The binder covered a mostly helical surface of a bacterial DUF2764 domain-containing protein. Nonpolar side chains lined one helix, short loops lay alongside it, and neighboring helices mixed arginines with glutamates.

Target sequence: MDKYYYLVSQLPFLTFDRELPINREQFLSEAEKWLSASEMKILLKADMNDFSYESTGSNIVKEYKDFEKHLRGELAKWRKARKNKSEYKLPVDMAGIDKGTPLDIERKLLFSRWAWIENKEEGHYFDLDFLLMYFIKLQILERLFTFDVQKGKERFMLLCESALKDIKPVSRTESFSTINHEQ

Starting minibinder, 67 residues: MDEEVIEILKKFKKQLEEDDDDVDKFANPIYGLSEHFIFGYFGPPEKDDVDADELIELIDALIEEFE

Computed backbone of the complex, before any changes:
Amino acid sequence: MDKYYYLVSQLPFLTFDRELPINREQFLSEAEKWLSASEMKILLKADMNDFSYESTGSNIVKEYKDFEKHLRGELAKWRKARKNKSEYKLPVDMAGIDKGTPLDIERKLLFSRWAWIENKEEGHYFDLDFLLMYFIKLQILERLFTFDVQKGKERFMLLCESALKDIKPVSRTESFSTINHEQ
Amino acid sequence: MDEEVIEILKKFKKQLEEDDDDVDKFANPIYGLSEHFIFGYFGPPEKDDVDADELIELIDALIEEFE
């Protein structure tokens, strides 16, 4: 009870699309000082990119993972419709993502996650559920500040060397596919 | 100037359209580029199930970003 008050009161306020005031390692290190081992396990399962955990130990984390599956499922349907040059009506919580650049769309999807969390925050102030939602918000901010054109180009060029060597006429011989017996 | 990146992406796209046997070797650099832009748009990195059509779609999205 008092441990949540002391931990939460030390945490900086998070605002969408603002600087990252605390990194993941600082947050988890601070949380570990106050939370039990079982609470830390629950906290570490609050991962916005991992919806495979069936037993999270928290209803709010399960609800978030269900929301994430919904979001990704609708995206897959929307992408398939685009590929087939047909229309797909997106749900209200994803309105407007069919416009803008791919980066604009990614930012809108991150805001959809942020808005979902803020809607769930009502009634959670100094408890584990607040910390779980805080950690997911922190991950959203981490993603927002990952967008870096120059870093992406550098990584691309570094990873391309092997693929570029094989582009020339290797595919024309098709000996690779013949030698690699299909199963 | 992003012309070099765009030219390489176009070469990858052409290769994938002609011969989709080596999808995995093109996936790594394309995902390395995309993780800084649109990785959430296409979902988590489960690369063992990526097909050529999905990579071509991602290439088109990346070229659009660099225009």
């Amino acid at each position: 009870m008092d441990k949540y008050y002391y931990l939460v009161s030390q945490l900086p306020f998070l605002t969408f699309d603002r600087e990252l005031p605390i990194n993941r390692e600082q947050f988890l290190s601070e949380a570990e000082k106050w939370l039990s081992a079982s609470e830390m396990k629950i906290l570490l399962k609050a991962d916005m990119n991992d919806f495979s955990y069936e037993s999270t130990g928290s209803n709010i984390v399960k609800e978030y993972k269900d929301f994430e599956k919904h979001l990704r499922g609708e995206l897959a349907k929307w992408r398939k419709a685009r590929k087939n040059k047909s229309e797909y009506k997106l749900p209200v919580d994803m309105a407007g993502i069919d416009k803008g650049t791919p980066l604009d769309i990614e930012r809108k999807l991150l805001f959809s996650r942020w808005a979902w969390i803020e809607n769930k925050e009502e009634g959670h102030y100094f408890d584990l559920d607040f910390l779980l939602m805080y950690f997911i918000k922190l991950q959203i901010l981490e993603r927002l500040f990952t967008f870096d054109v120059q870093k992406g180009k550098e990584r691309f060029m570094l990873l391309c060397e092997s693929a570029l060597k094989d582009i020339k006429p290797v595919s024309r011989t098709e000996s690779f596919s013949t030698i690699n017996h299909e199963q | 100037m992003d012309e070099e990146v765009i030219e390489i992406l176009k070469k990858f796209k052409k290769q994938l359209e002609e011969d989709d046997d080596d999808v995995d070797k093109f996936a790594n650099p394309i995902y390395g580029l995309s993780e800084h832009f649109i990785f959430g748009y296409f979902g988590p990195p489960e690369k063992d199930d990526v097909d050529a059509d999905e990579l071509i779609e991602l290439i088109d999205a990346l070229i659009e970003e660099f225009e």

All structures and outcomes here were predictions, with no binding measurements behind them.

The first design combined K25R and H36L in the binder's second helix with F37S in the following loop, and the calculation rated it level with the start. Neither had a reliable placement on the target, so no contacts could be assigned to the side chains lost or gained.

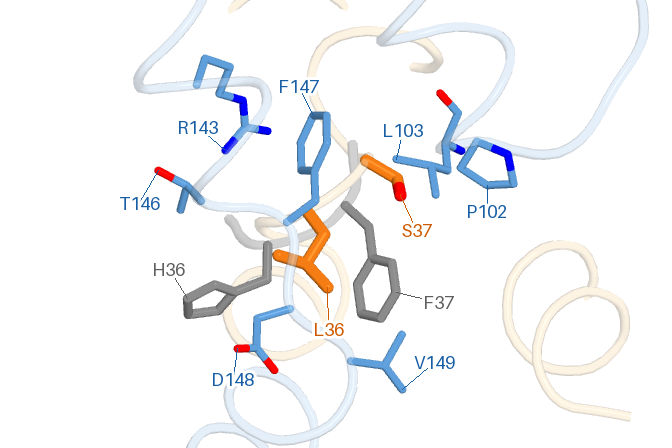
H36L and F37S near target P102, R143 and F147, with old side chains gray, new ones orange and target residues blue. Only one of the repeated predictions is pictured each time, with dashes for its possible hydrogen bonds; the description keeps to bonds found in a majority of the models.

M1S at the N terminus, E4R in the first helix and F26Y in the second left predicted stability about the same. Even with a charge reversed and hydroxyls added, the binder's position stayed uncertain.

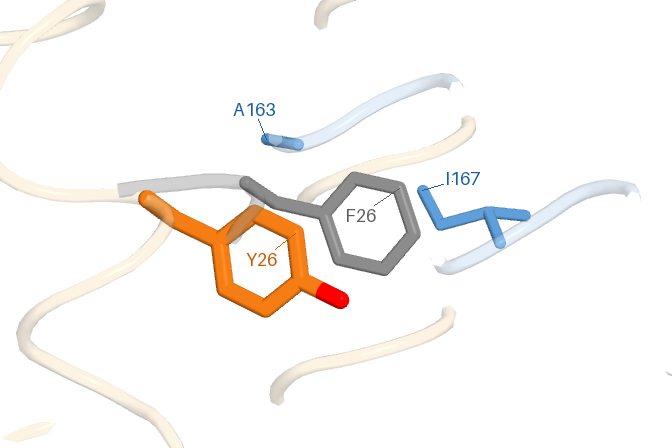
F26Y beside target A163 and I167.

K11I in the first helix, with the loop changes D19I and F42L, was disfavored by the calculation. This design traded charges for nonpolar side chains, but without a dependable pose no contact could explain the decline.

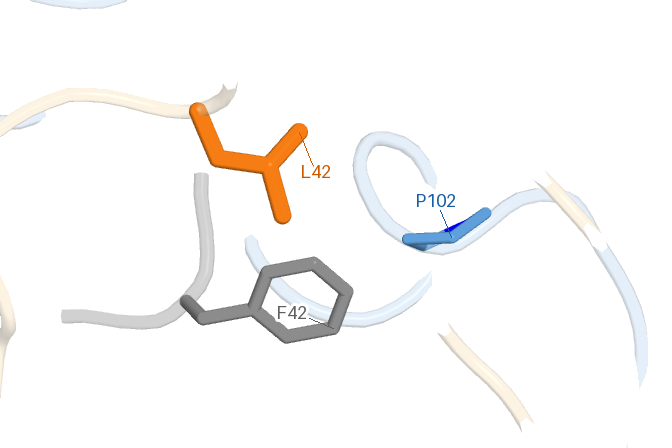
F42L near target P102, with the old binder laid onto the new pose.

A61M, in the third helix, made no appreciable difference to the prediction. The longer, flexible side chain did not settle where the binder sat.

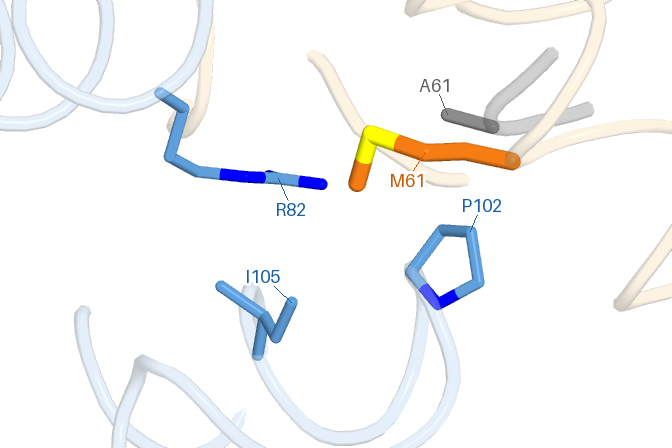
A61M with target R82, P102 and I105.

A61I, at the same position, was also computed to be neutral. Branched bulk defined the pose no better than methionine had.

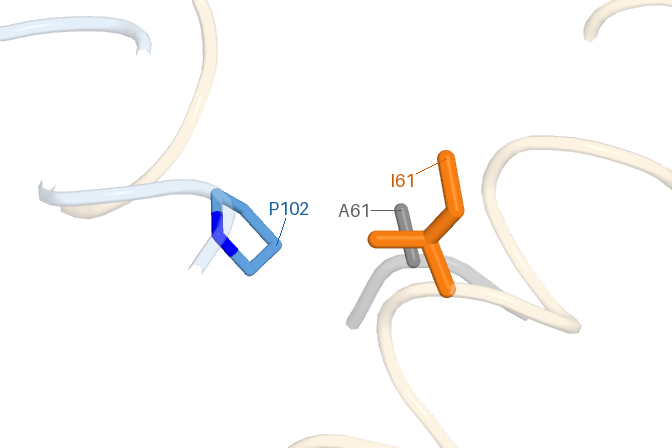
A61I next to target P102.

With N28E in the second helix, the calculation again showed no preference. The added negative charge left the placement unresolved, and the starting sequence remained the best design so far.

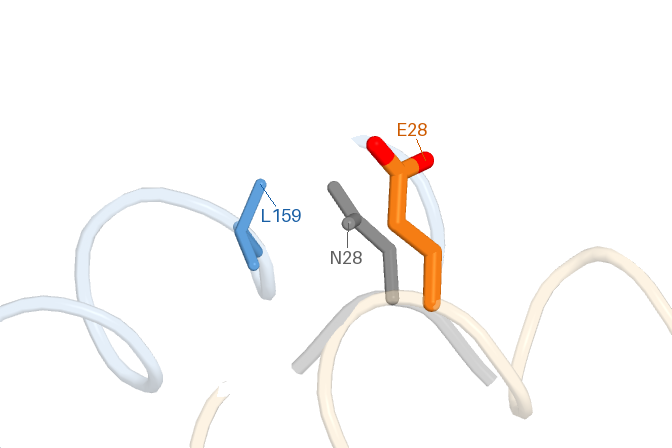
N28E near target L159.

E65Q, near the end of the third helix, was predicted to stabilize the complex. The binder now took a well-defined position, with its Q65 resting against target P102 and hydrogen bonding to the backbone of target L103. A neutral amide probably suited this spot because it costs less to bury than a carboxylate and can donate hydrogen bonds as well as accept them. The change was carried forward.

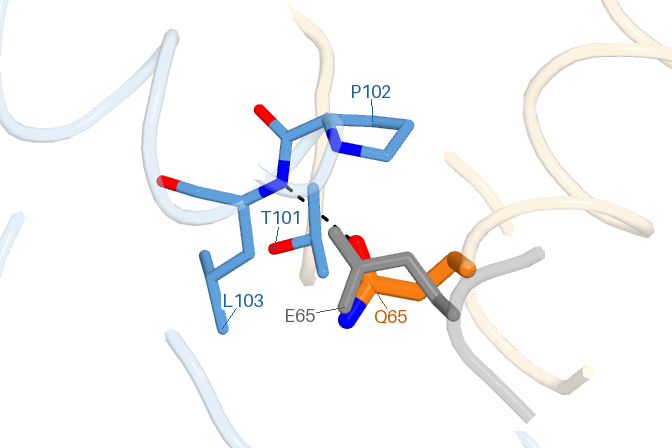
E65Q with target T101, P102 and L103.

P29W, in the second helix, was strongly disfavored against that new best design. The proline had nestled against target F156, L159 and C160, whereas with tryptophan the binder lost its reliable placement. The large indole presumably could not fit where the compact ring had.

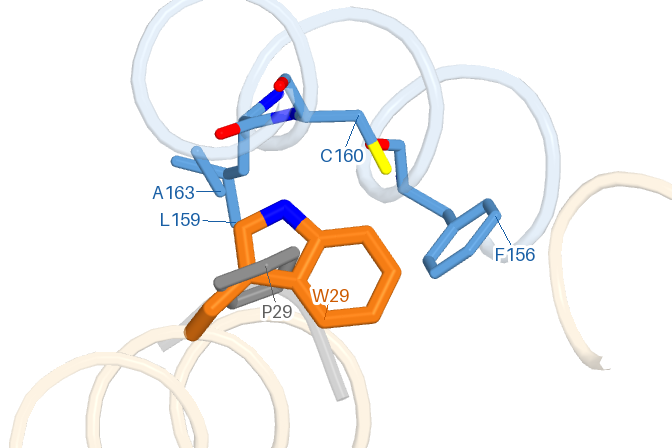
P29W laid onto the earlier design's pose, beside target F156, L159, C160 and A163.

H36Y was neither favored nor disfavored. Histidine had touched target K151 and G152. Tyrosine kept those contacts, reached target T146 and R155, and formed a backbone-to-backbone hydrogen bond with target D148, while binder P44 lost contact with target F51. Broader contact brought no computed gain, and histidine stayed.

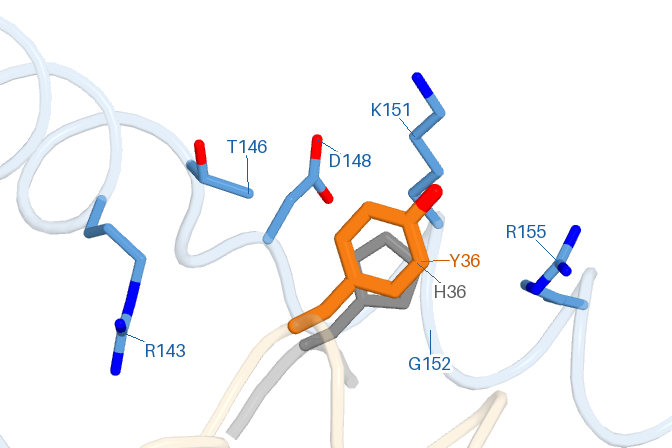
H36Y among target T146, D148, K151, G152 and R155.

G40D, in the loop after the second helix, was predicted to stabilize the complex greatly. Glycine had offered only a backbone hydrogen bond to target E106. Aspartate preserved it and added salt bridges to target R72, R113 and R143, an attraction that apparently outweighed repulsion from nearby target E68 and E106.

Elsewhere, binder I8 met target C160, binder L33 met target K153, and binder H36 gained a backbone hydrogen bond with target D148. Binder E35 and E64 lost their respective contacts with target R143 and P102. G40D joined E65Q in the best design so far.

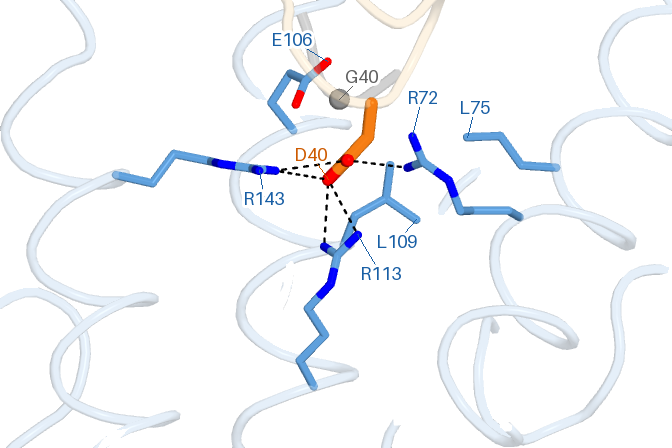
G40D with target R72, E106, R113 and R143.

The calculation disfavored the next design, which combined I8K and F12I in the first helix with I38A in the loop. Binder F12 had spanned target F156, C160, A163, L164 and I167, but isoleucine reached only F156. Binder position 8 lost target L164, and A38 merely grazed target P102, where I38 had packed. Binder K25 exchanged its salt bridge with target D166 for a hydrogen bond to the backbone of A163, and binder K11 and E57 picked up contacts. Reduced nonpolar coverage was a plausible cause, although no single change could be blamed.

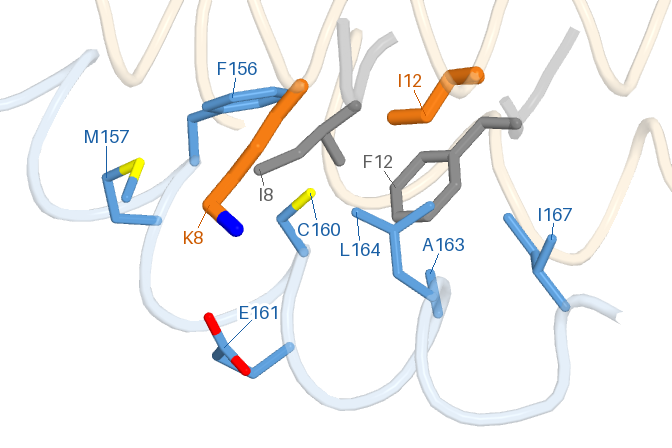
I8K and F12I along target F156, M157, C160, L164 and I167.

V5Y, in the first helix, was predicted to destabilize the complex severely. Tyrosine retained valine's contacts with target K153 and F156 and added M157, while binder D40 gained target L109. However, binder E4, I8 and F37 parted from target M157, C160 and V149, respectively. The bigger ring may have wedged its neighbors away from the surface.

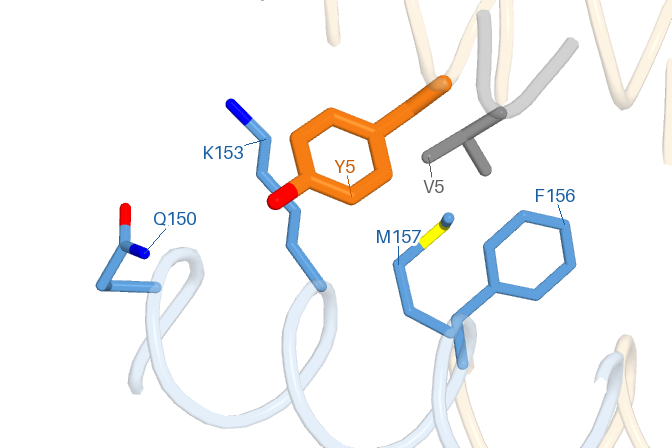
V5Y beside target K153, F156 and M157.

G32T, in the second helix, was heavily disfavored too. Glycine had only brushed target G152, R155 and L159. Threonine pressed on R155 and L159, and binder H36 gained a hydrogen bond to target R155, but binder F37 lost target L103 and F147, and binder F66 lost target V149. Having no side chain here probably let the helices approach closely enough for those other contacts to form.

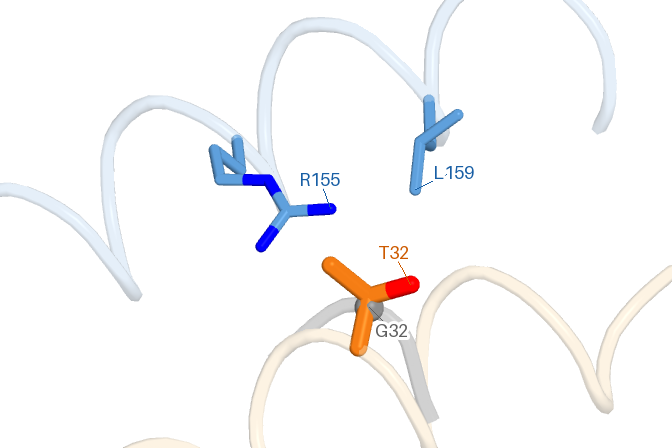
G32T facing target R155 and L159.

Together, Q15F in the first helix, K25R and I38A were predicted to destabilize the complex. Phenylalanine gave up glutamine's contact with target I167. Arginine, despite its positive charge, did not reproduce lysine's salt bridge to target D166, and only skimmed the surface. Binder A38 still touched target P102, while binder I8 and F12 lost part of their packing. The loss could not be apportioned among the changes.

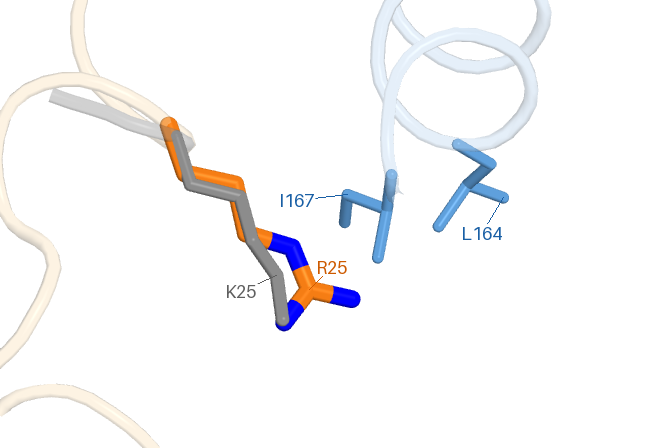
K25R near target L164 and I167, with the old binder laid onto the new pose.

D2N in the first helix, with G43N and P44Y in the loop, was favored by the calculation. At binder position 2, a salt bridge to target K153 became a hydrogen bond. N43 lightly touched target R72 and R79, where glycine had made no lasting contact, and neither proline nor tyrosine at position 44 steadily engaged the target. Binder D40 also came to lie against target L109. These modest shifts did not clearly explain the gain, and the changes were carried forward as a group.

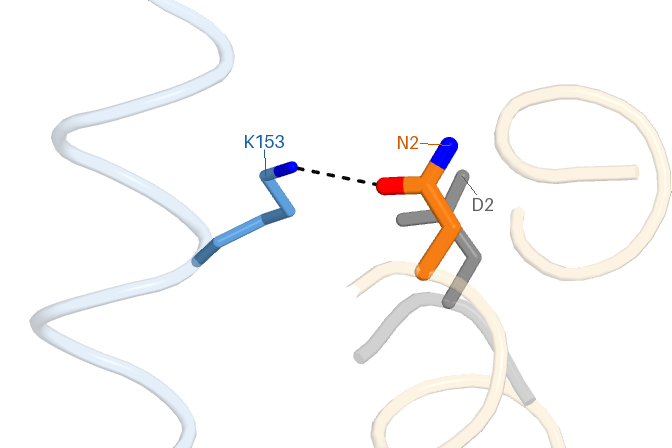
D2N beside target K153.

A design with Q15F, H36L and A61L was predicted to destabilize the complex markedly. The new residues at positions 15 and 36 kept the old contacts, and L61 packed against target P102, which alanine had scarcely reached. Binder E35 gained a salt bridge to target R155, and binder E57 met target R79. Yet binder I8, F12 and F37 lost target C160, A163 and F147, respectively. Disturbed packing away from the changes may have outweighed the additions, though the responsible change was not isolated.

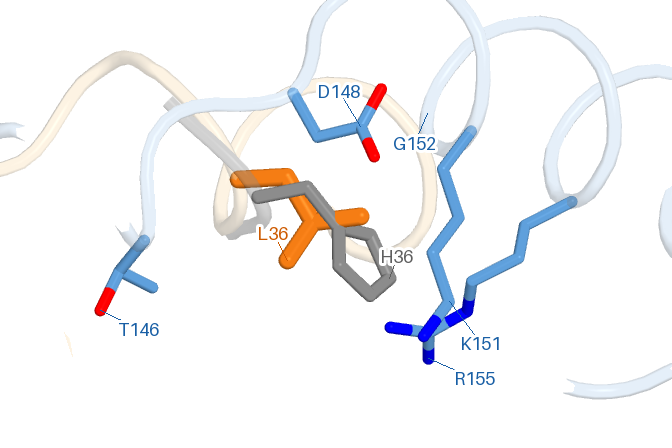
H36L with target D148, K151, G152 and R155.

The best design overall carried D2N, G40D, G43N, P44Y and E65Q. The calculation favored it over the start by a wide margin and modelled its interface with confidence.

Final sequence: MNEEVIEILKKFKKQLEEDDDDVDKFANPIYGLSEHFIFDYFNYPEKDDVDADELIELIDALIEQFE

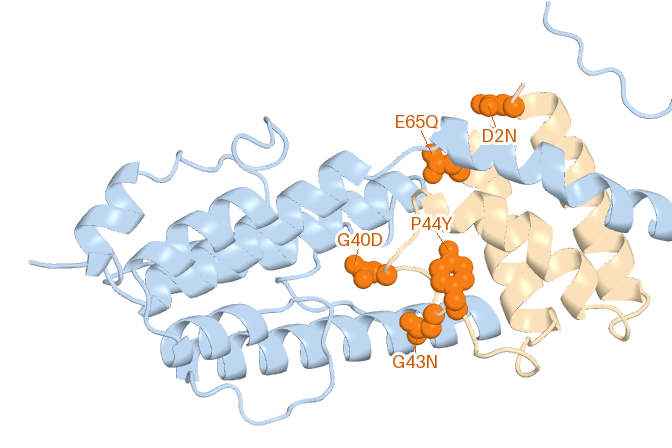
The final complex, with the target pale blue, the binder pale orange and side chains that differ from the start as orange spheres.

The predictions most clearly favored a neutral amide at binder position 65, against target T101 to L103, and an aspartate at position 40, among target R72, R113 and R143. Around that aspartate, aromatic binder residues F37 and F39 covered target F147, and binder Y41 lay against target W78 and I105. The target helix from F156 to I167 took nonpolar partners, namely binder V5, I8, L9, F12, F26, P29 and L33. Binder K25, D51 and E57 supplied complementary charges for target D166, K83 and R79, respectively.

The calculation preferred compact residues at binder positions 5, 29 and 32, where each enlargement tried was strongly disfavored. Less certainly, because they were changed only in combinations, it favored retaining I8, F12, Q15, K25 and I38. The main thing to avoid was added bulk that gained a local contact at the expense of packing elsewhere.